Substitutions in a minibinder against a Prevotella DUF4286 protein

The target was a DUF4286 domain-containing protein from an unclassified Prevotella.

Target sequence: MILLNTSFHLDSVLRDEFLSWINDVYKPAISSSGNFSDFLFARILEEVGQGVDAYCFQCRSASESDAKDWRDNAGVKLMSSFARRFPERVVYFTTLMEIL

Starting binder sequence: MTLNEVLEKAKAAVKKAMETSDDEDIRGQAEGIDAQVKFAEKIQQKVKEEGPTDRTLSILAQLHASLQTDIMLLERMMS

Predicted structure:
Amino acid sequence: MILLNTSFHLDSVLRDEFLSWINDVYKPAISSSGNFSDFLFARILEEVGQGVDAYCFQCRSASESDAKDWRDNAGVKLMSSFARRFPERVVYFTTLMEIL
Amino acid sequence: MTLNEVLEKAKAAVKKAMETSDDEDIRGQAEGIDAQVKFAEKIQQKVKEEGPTDRTLSILAQLHASLQTDIMLLERMMS
Repeated sequence: MILLNTSFHLDSVLRDEFLSWINDVYKPAISSSGNFSDFLFARILEEVGQGVDAYCFQCRSASESDAKDWRDNAGVKLMSSFARRFPERVVYFTTLMEIL
Repeated sequence: MTLNEVLEKAKAAVKKAMETSDDEDIRGQAEGIDAQVKFAEKIQQKVKEEGPTDRTLSILAQLHASLQTDIMLLERMMS
């Protein structure tokens, strides 16, 4: 079982707009792919800087190749649009993990 | 590759993309990489000033892996 984990770090003042984007754009896009299940969206409580909120969005896939294919195609387009919407105020990074 | 080597490769790839492409997806990918580089450098400075924690080391490890993937993909998009 594969875990696709995306971490988001953003200026705290962007919280409401970011949460709207997650609910209105990100969740629908990744859910509609059919490659993922067991969605989890959470705020990370351990902070690394003042005024910066951290979040993680996780989902599971039975196939490493399907997870990579989504990340490298639809996921790239989705995250490129995110970067353009919030220039210089957010960072994201995605990691694939195997659930042991 | 070390994290510092990945950061230098990332900066070069971003510069090339921004100088040579007007494709929105390529530029967005480059902007995402640039943000990760700036964040990694901020976390490295925090580690230098305050010492490492489990949280900061985890972030740097994730950025190390993410940047290598994202650079490879940016280069593929540009080819």

All structures and outcomes below came from computational prediction, not from experiment.

(1) The first mutant of the starting binder was Gly32→Glu/Gln62→Phe. In helix 2, Gly32 had grazed target Ala83 and Tyr92, while Gln62 in helix 3 had hydrogen-bonded to target Ser7 and rested against Phe93. Computed binding went down sharply, so the starting design remained the parent sequence. No reliable binding mode emerged. Either larger side chain may have crowded the interface, but their effects could not be separated.

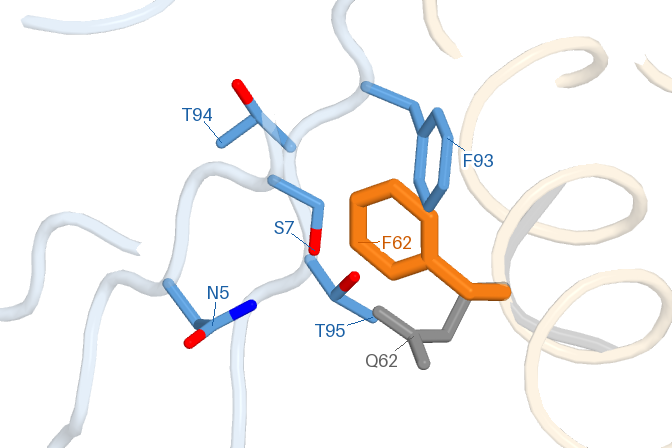
Gln62→Phe, overlaid on the parent pose near target Ser7 and Phe93, with the old side chain gray, the new one orange and target residues blue. These views use one predicted model apiece and draw its polar contacts as dashes; only those that persist from model to model count as bonds in the text.

(2) Leu73→Ala shortened a helix 3 side chain that had lain against target Asp72. The mutant scored below the parent sequence and was dropped. Alanine made only glancing contact with target Val76, suggesting that a methyl group was too short to pack against this target helix.

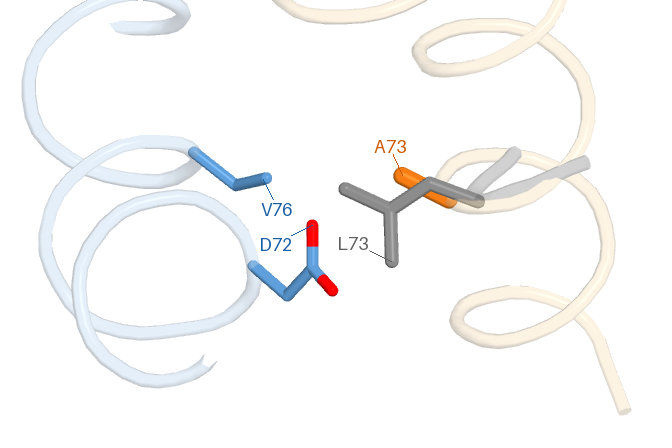
Leu73→Ala beside target Asp72 and Val76.

(3) Gly28→Glu placed an acidic side chain in helix 2, where glycine had lightly touched target Ser80, Ala83 and Arg84. The substitution was predicted to impair binding and was not kept. Glu28 hydrogen-bonded to target Ser80, and both it and binder Glu24 formed salt bridges with target Arg84. However, the backbones of binder Glu24 and Asp25 lost their hydrogen bonds to target Arg84 and Ser80, respectively. Close approach of the helices probably mattered more than the added charge pairs.

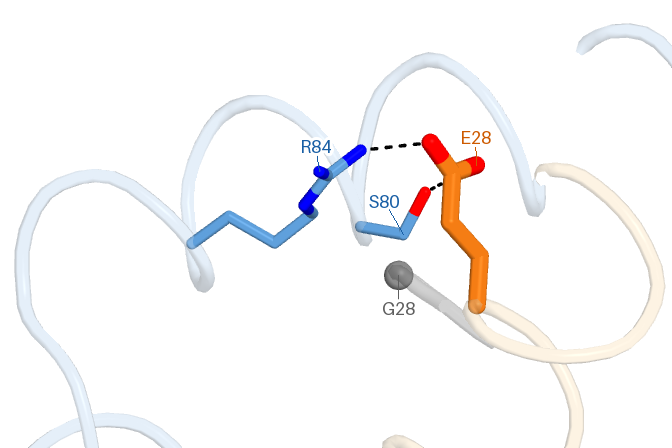
Gly28→Glu with target Ser80 and Arg84.

(4) Leu63→Trp enlarged a helix 3 residue that had packed against target Phe93. This mutant was far inferior by the score and was discarded. It could not be placed on the target with confidence, possibly because the rigid indole did not fit the space that leucine had occupied.

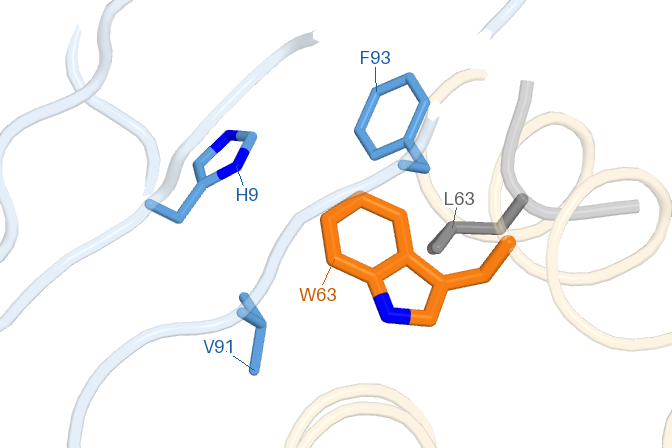
Leu63→Trp near target His9, Val91 and Phe93.

(5) Phe39→Asn/Leu73→Tyr altered both contacting helices. Phe39 in helix 2 had covered the target strand residues His9, Val91 and Phe93, and Leu73 had touched target Asp72. The pair was expected to hurt binding severely and was rejected. The predicted complex was too uncertain to assign contacts. Replacing a large nonpolar ring with a small amide was a plausible cause, although the tyrosine could also have contributed.

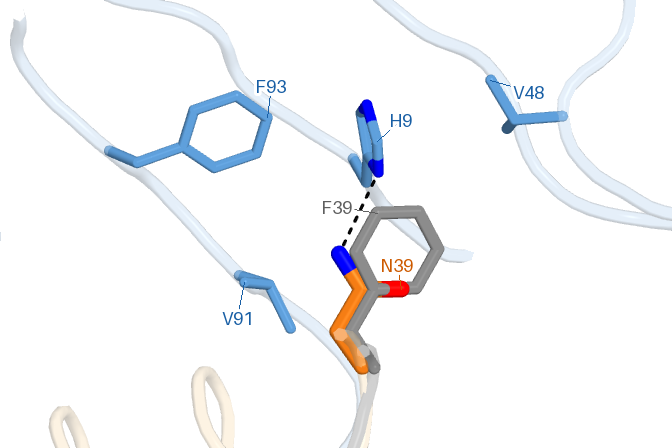
Phe39→Asn among target His9, Val48, Val91 and Phe93.

(6) Gly28→Met introduced a flexible, nonpolar side chain at the glycine lying near target Ser80, Ala83 and Arg84. Computed binding went down, and glycine was retained. Met28 packed against target Ala83 and Arg84, but binder Glu24, Asp25 and Gln29 lost their backbone hydrogen bonds to that helix. As with glutamate, the added volume seemed to disturb a close fit, and new polar contacts from binder Glu24 and Gln62 did not compensate.

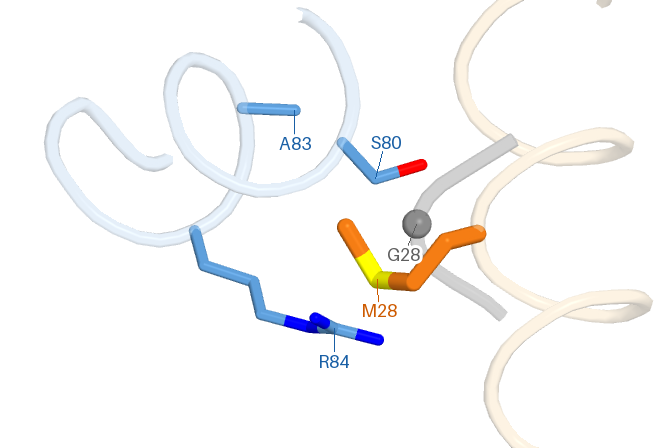
Gly28→Met beside target Ser80, Ala83 and Arg84.

(7) Arg55→Phe replaced a helix 3 arginine that had contacted target Ile44 and Glu46 and hydrogen-bonded to the backbone of the latter. The substitution was predicted to improve binding, and the mutant became the parent sequence. Phe55 lay along the target loop at Ile44, Glu46, Glu47 and Val48. This broader packing by a flat ring probably outweighed the loss of the hydrogen bond and of the contact between binder Ile59 and target Val48.

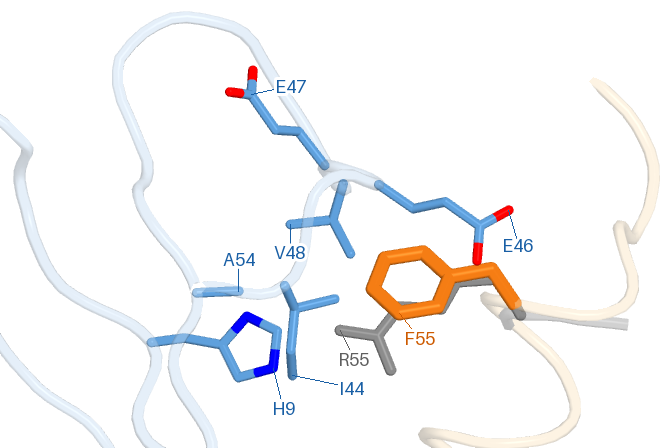
Arg55→Phe with target His9, Ile44, Glu46, Glu47 and Val48.

(8) Gln36→Trp changed a helix 2 residue that had packed across target Val91, Tyr92 and Phe93 and hydrogen-bonded to the Tyr92 backbone. The mutant scored far below the parent sequence and was set aside. No dependable arrangement of the two chains was found. Tryptophan was probably too bulky here and unable to reproduce the bond between the glutamine amide and the target strand.

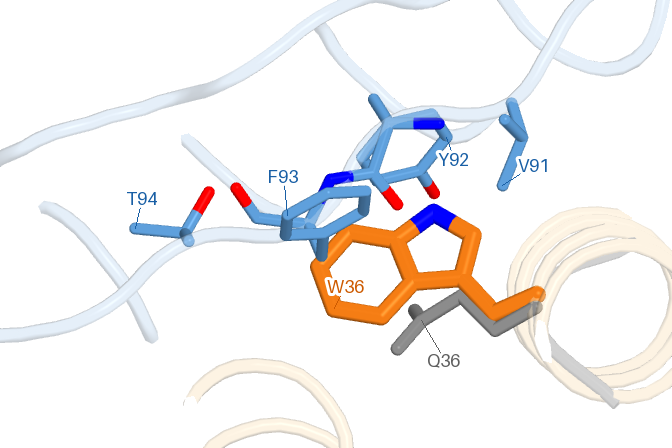
Gln36→Trp, overlaid on the parent pose beside target Val91, Tyr92, Phe93 and Thr94.

(9) Asp25→Asn/Gln29→His exchanged two helix 2 residues whose backbones had hydrogen-bonded to target Ser80; Asp25 had also formed a salt bridge with target Lys77. Computed binding was essentially unchanged, and neither substitution was kept. Both backbone bonds survived, Asn25 still touched target Lys77, and His29 reached target Val76, while binder Thr69 lost contact with target Arg71. The salt bridge may have contributed little, or the new packing may have offset its loss.

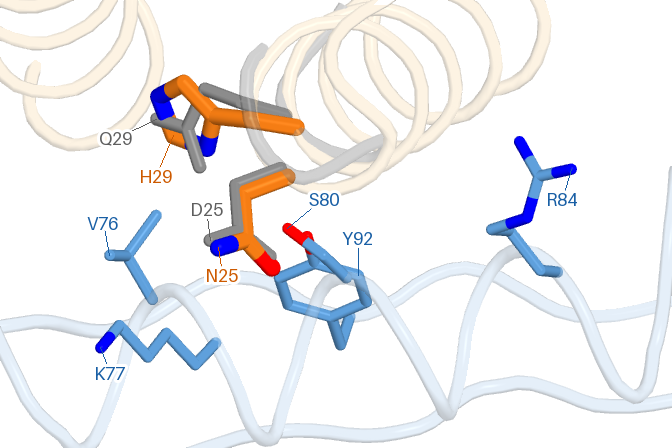
Asp25→Asn/Gln29→His near target Val76, Lys77 and Ser80.

(10) In Glu24→Trp/Gly28→Ser, the replaced helix 2 glutamate had engaged target Arg84 through packing, a salt bridge and a backbone hydrogen bond, and the glycine had skimmed the same target helix. The mutant was inferior by the score and was not pursued. Both new residues touched target Ser80, and Trp24 also lay against target Arg84. Hydrogen bonds from binder positions 24, 25, 29 and 36 disappeared, again suggesting a disturbed fit, although neither substitution could be blamed alone.

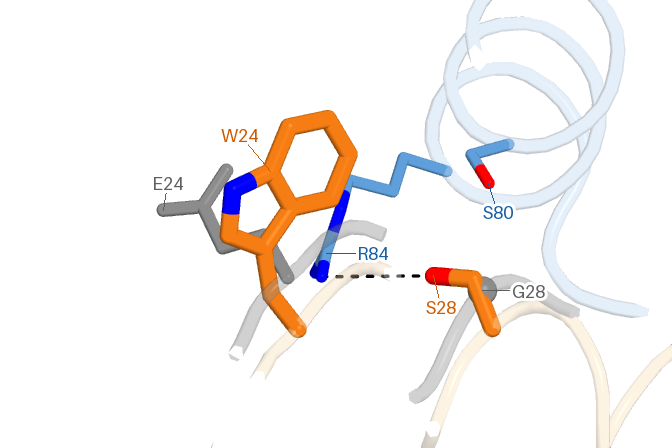
Glu24→Trp/Gly28→Ser with target Ser80 and Arg84.

(11) Ala35→Met/Lys42→Tyr modified helix 2, where Ala35 had touched target Val91 and Lys42 had made no persistent contact. Computed binding went up, and both substitutions entered the parent sequence. Met35 reached target Ala83, Pro87, Val90 and Val91, and Tyr42 packed against target Val48, although binder Thr69 lost contact with target Arg71. Each new side chain plausibly buried more nonpolar surface, but this mutant did not reveal their separate shares.

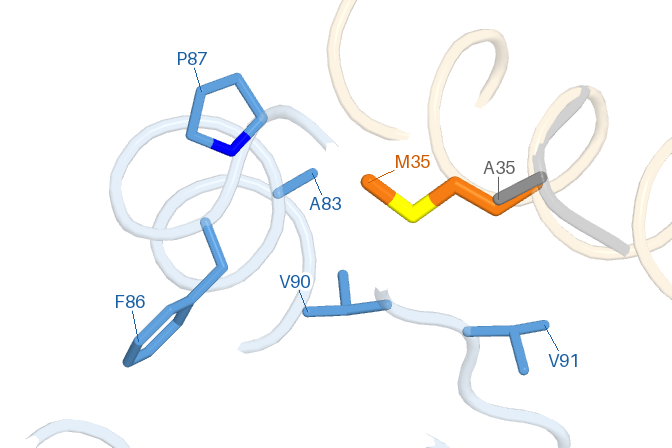
Ala35→Met among target Ala83, Phe86, Pro87, Val90 and Val91.

(12) Gly28→Trp/Phe55→Ile enlarged one residue and reduced another. Gly28 had made faint contact with target Ser80, Ala83 and Tyr92, whereas Phe55 had covered target His9, Ile44 and Glu46 through Val48. The combination was predicted to impair binding and was dropped. Trp28 packed against target Ser80, Ala83 and Arg84, but binder Asp25 again lost its backbone hydrogen bond. Ile55 retained only target Glu46, and binder Tyr42 lost target Val48. Crowding at the helix and thinner coverage of the loop could both have contributed.

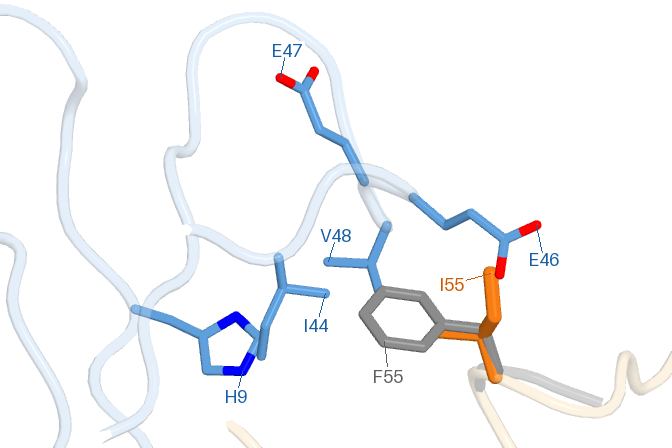
Phe55→Ile near target His9, Ile44, Glu46, Glu47 and Val48.

(13) Phe55→Gly removed the ring that had spanned target His9 and the Ile44 to Val48 loop. The mutant scored below the parent sequence, which kept its phenylalanine. Gly55 made no lasting contact, and binder Asp25 and Gln36 lost hydrogen bonds farther along the interface. Target Val48 regained contact with binder Ile59 but lost binder Phe39. The ring therefore appeared to supply local packing and perhaps to steady the whole binder.

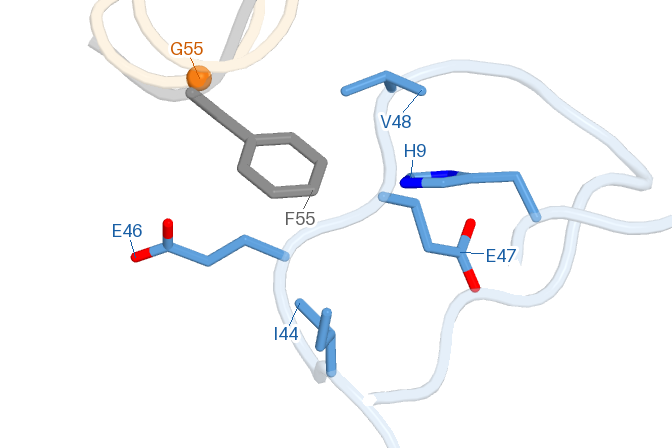
Phe55→Gly beside target His9, Ile44, Glu46, Glu47 and Val48.

(14) Gln36→Phe put a nonpolar ring in place of the amide that had bonded to the backbone of target Tyr92 and touched Val91 and Phe93. Computed binding fell steeply, and the mutant was discarded. As with tryptophan, no trustworthy complex was obtained. Both results suggested that this site needed a slender hydrogen-bonding side chain despite its hydrophobic neighbors.

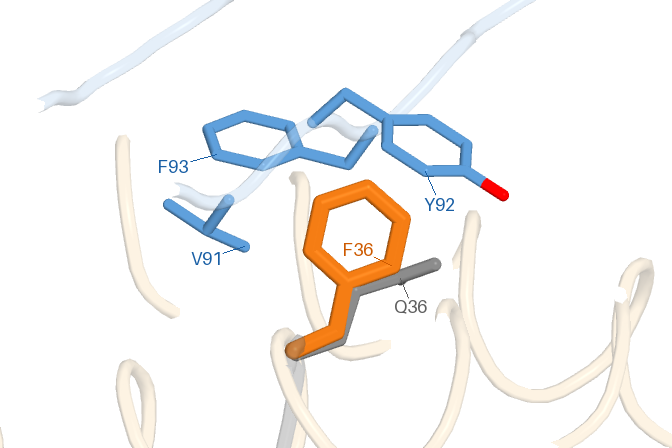
Gln36→Phe, overlaid on the parent pose with target Val91, Tyr92 and Phe93.

(15) Phe39→Leu preserved hydrophobic character at a position that had contacted target His9, Val48, Val91 and Phe93. The substitution was expected to hurt binding greatly and was rejected. Leu39 reached only target His9 and Val91, and binder Gln36 lost its packing against target Val91. New contacts from binder Glu24 and Glu31 did not make up the difference. Leucine probably lacked the reach and flat face needed to bridge the target's strands and loop.

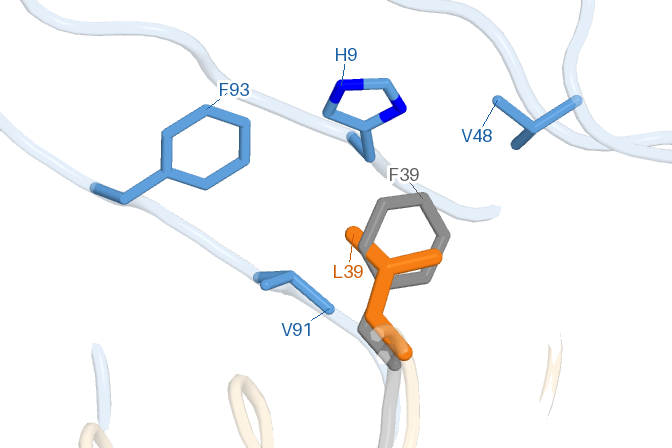
Phe39→Leu with target His9, Val48, Val91 and Phe93.

(16) Glu24→Lys/Gln62→Leu reversed a charge and removed an amide. In the current parent sequence, Glu24 had only brushed target Ser80 and Arg84, and Gln62 had rested on target Phe93. The mutant was inferior by the score and was not adopted. Leu62 packed against target Phe93 and Thr95. Lys24 made a backbone hydrogen bond to target Arg84 but brought two positive charges together, and binder Asp25 lost its salt bridge with target Lys77. Repulsion was a plausible cause, though a cost from the leucine could not be excluded.

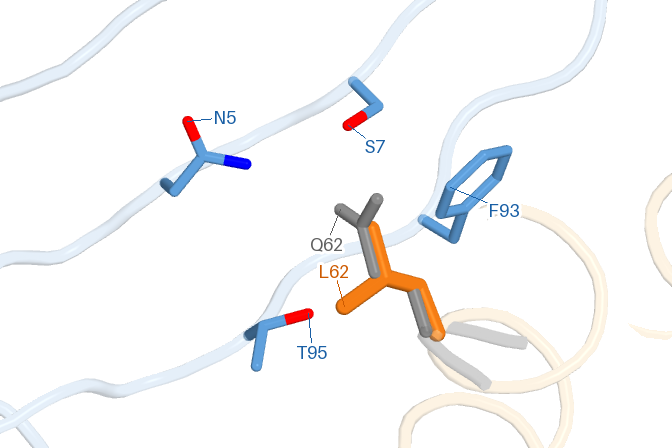
Gln62→Leu near target Asn5, Ser7, Phe93 and Thr95.

(17) Arg76→Glu reversed the charge of a helix 3 residue that had formed a salt bridge with target Asp72. The mutant scored about level with the parent sequence, which was retained. Glu76 had no stable partner, and binder Ser66 lost its hydrogen bond to the backbone of target Thr94. The salt bridge apparently added little, as is common for charge pairs exposed to water.

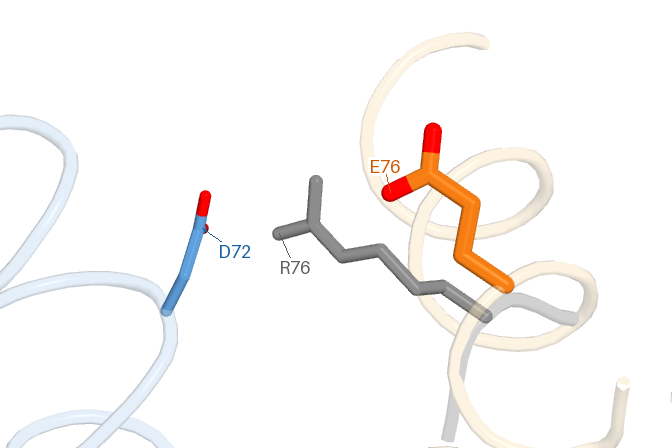
Arg76→Glu beside target Asp72.

(18) Met35→Ile introduced branching where methionine had extended to target Ala83, Pro87, Val90 and Val91. The substitution was predicted to impair binding strongly, so methionine stayed. Ile35 touched only target Val91, and the salt bridge from binder Asp25 to target Lys77 was lost. Because alanine had also touched only Val91, reduced reach was probably not the whole explanation; bulk close to the binder backbone may also have fitted poorly.

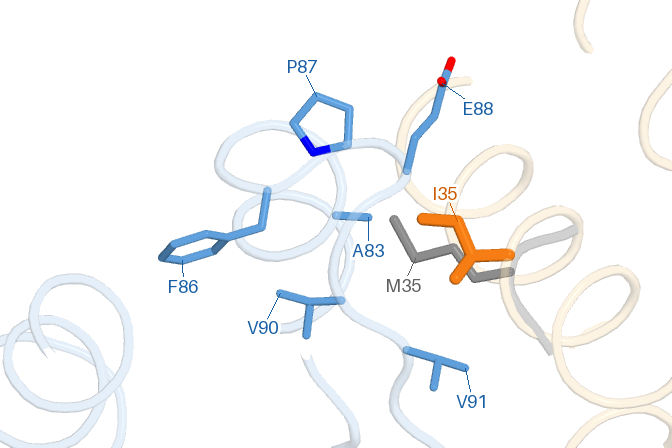
Met35→Ile among target Ala83, Pro87, Val90 and Val91.

(19) Gln29→Phe replaced a helix 2 residue that by then made only marginal contact with target Val76 and Ser80. The mutant scored above the parent sequence and replaced it. Phe29 packed against target Val76, and its backbone hydrogen-bonded to Ser80. Binder Glu24 and Gln62 gained hydrogen bonds to target Ser80 and Ser7, respectively, and binder Gln36 gained packing against target Tyr92, while the salt bridge to target Lys77 disappeared. Histidine had made similar local contacts without a gain, so the more hydrophobic ring may have suited this site better, although that earlier mutant also differed elsewhere.

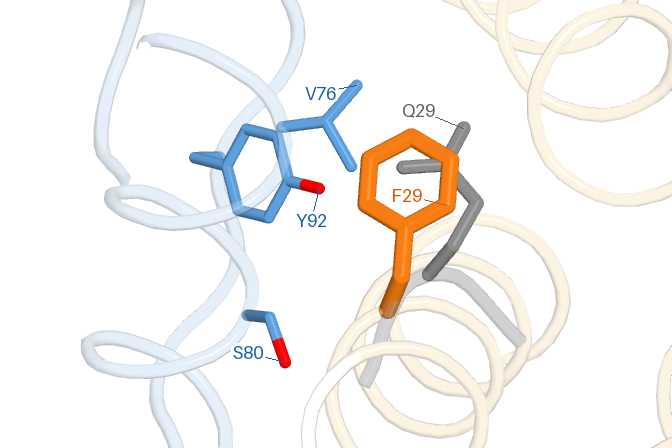
Gln29→Phe with target Val76, Ser80 and Tyr92.

The best design carried Gln29→Phe/Ala35→Met/Lys42→Tyr/Arg55→Phe. It scored far above the starting design, and its interface was predicted with confidence.

Final binder sequence: MTLNEVLEKAKAAVKKAMETSDDEDIRGFAEGIDMQVKFAEYIQQKVKEEGPTDFTLSILAQLHASLQTDIMLLERMMS

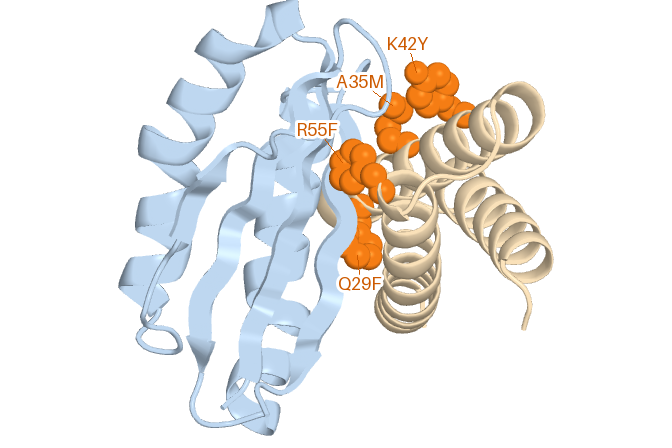
The whole final complex, with the target pale blue, the binder pale orange and side chains that differ from the start as orange spheres.

Overall, the predictions favored closely fitted side chains over the target strands bearing His9, Val91, Tyr92 and Phe93. On the binder, this meant an aromatic ring at position 39, glutamine at 36 to bond with the target backbone, and leucine rather than tryptophan at 63. Unbranched methionine was preferred to isoleucine at 35, although it packed only against target Val91 in the final model. Around this core, the predictions favored aromatic binder residues: Phe55 along the target's Ile44 to Val48 loop, Phe29 against target Val76, and possibly Tyr42, which was never tested alone. They also favored glycine at binder position 28, probably because it allowed backbone hydrogen bonds to the target helix at Ser80 and Arg84. Salt bridges to target Asp72 and Lys77 seemed to matter less. By these predictions, the binder changes to avoid were a side chain at 28, branching near the backbone at 35, large rings at 36 or 63, trimming at 39, 55 or 73, and perhaps positive charge beside target Arg84.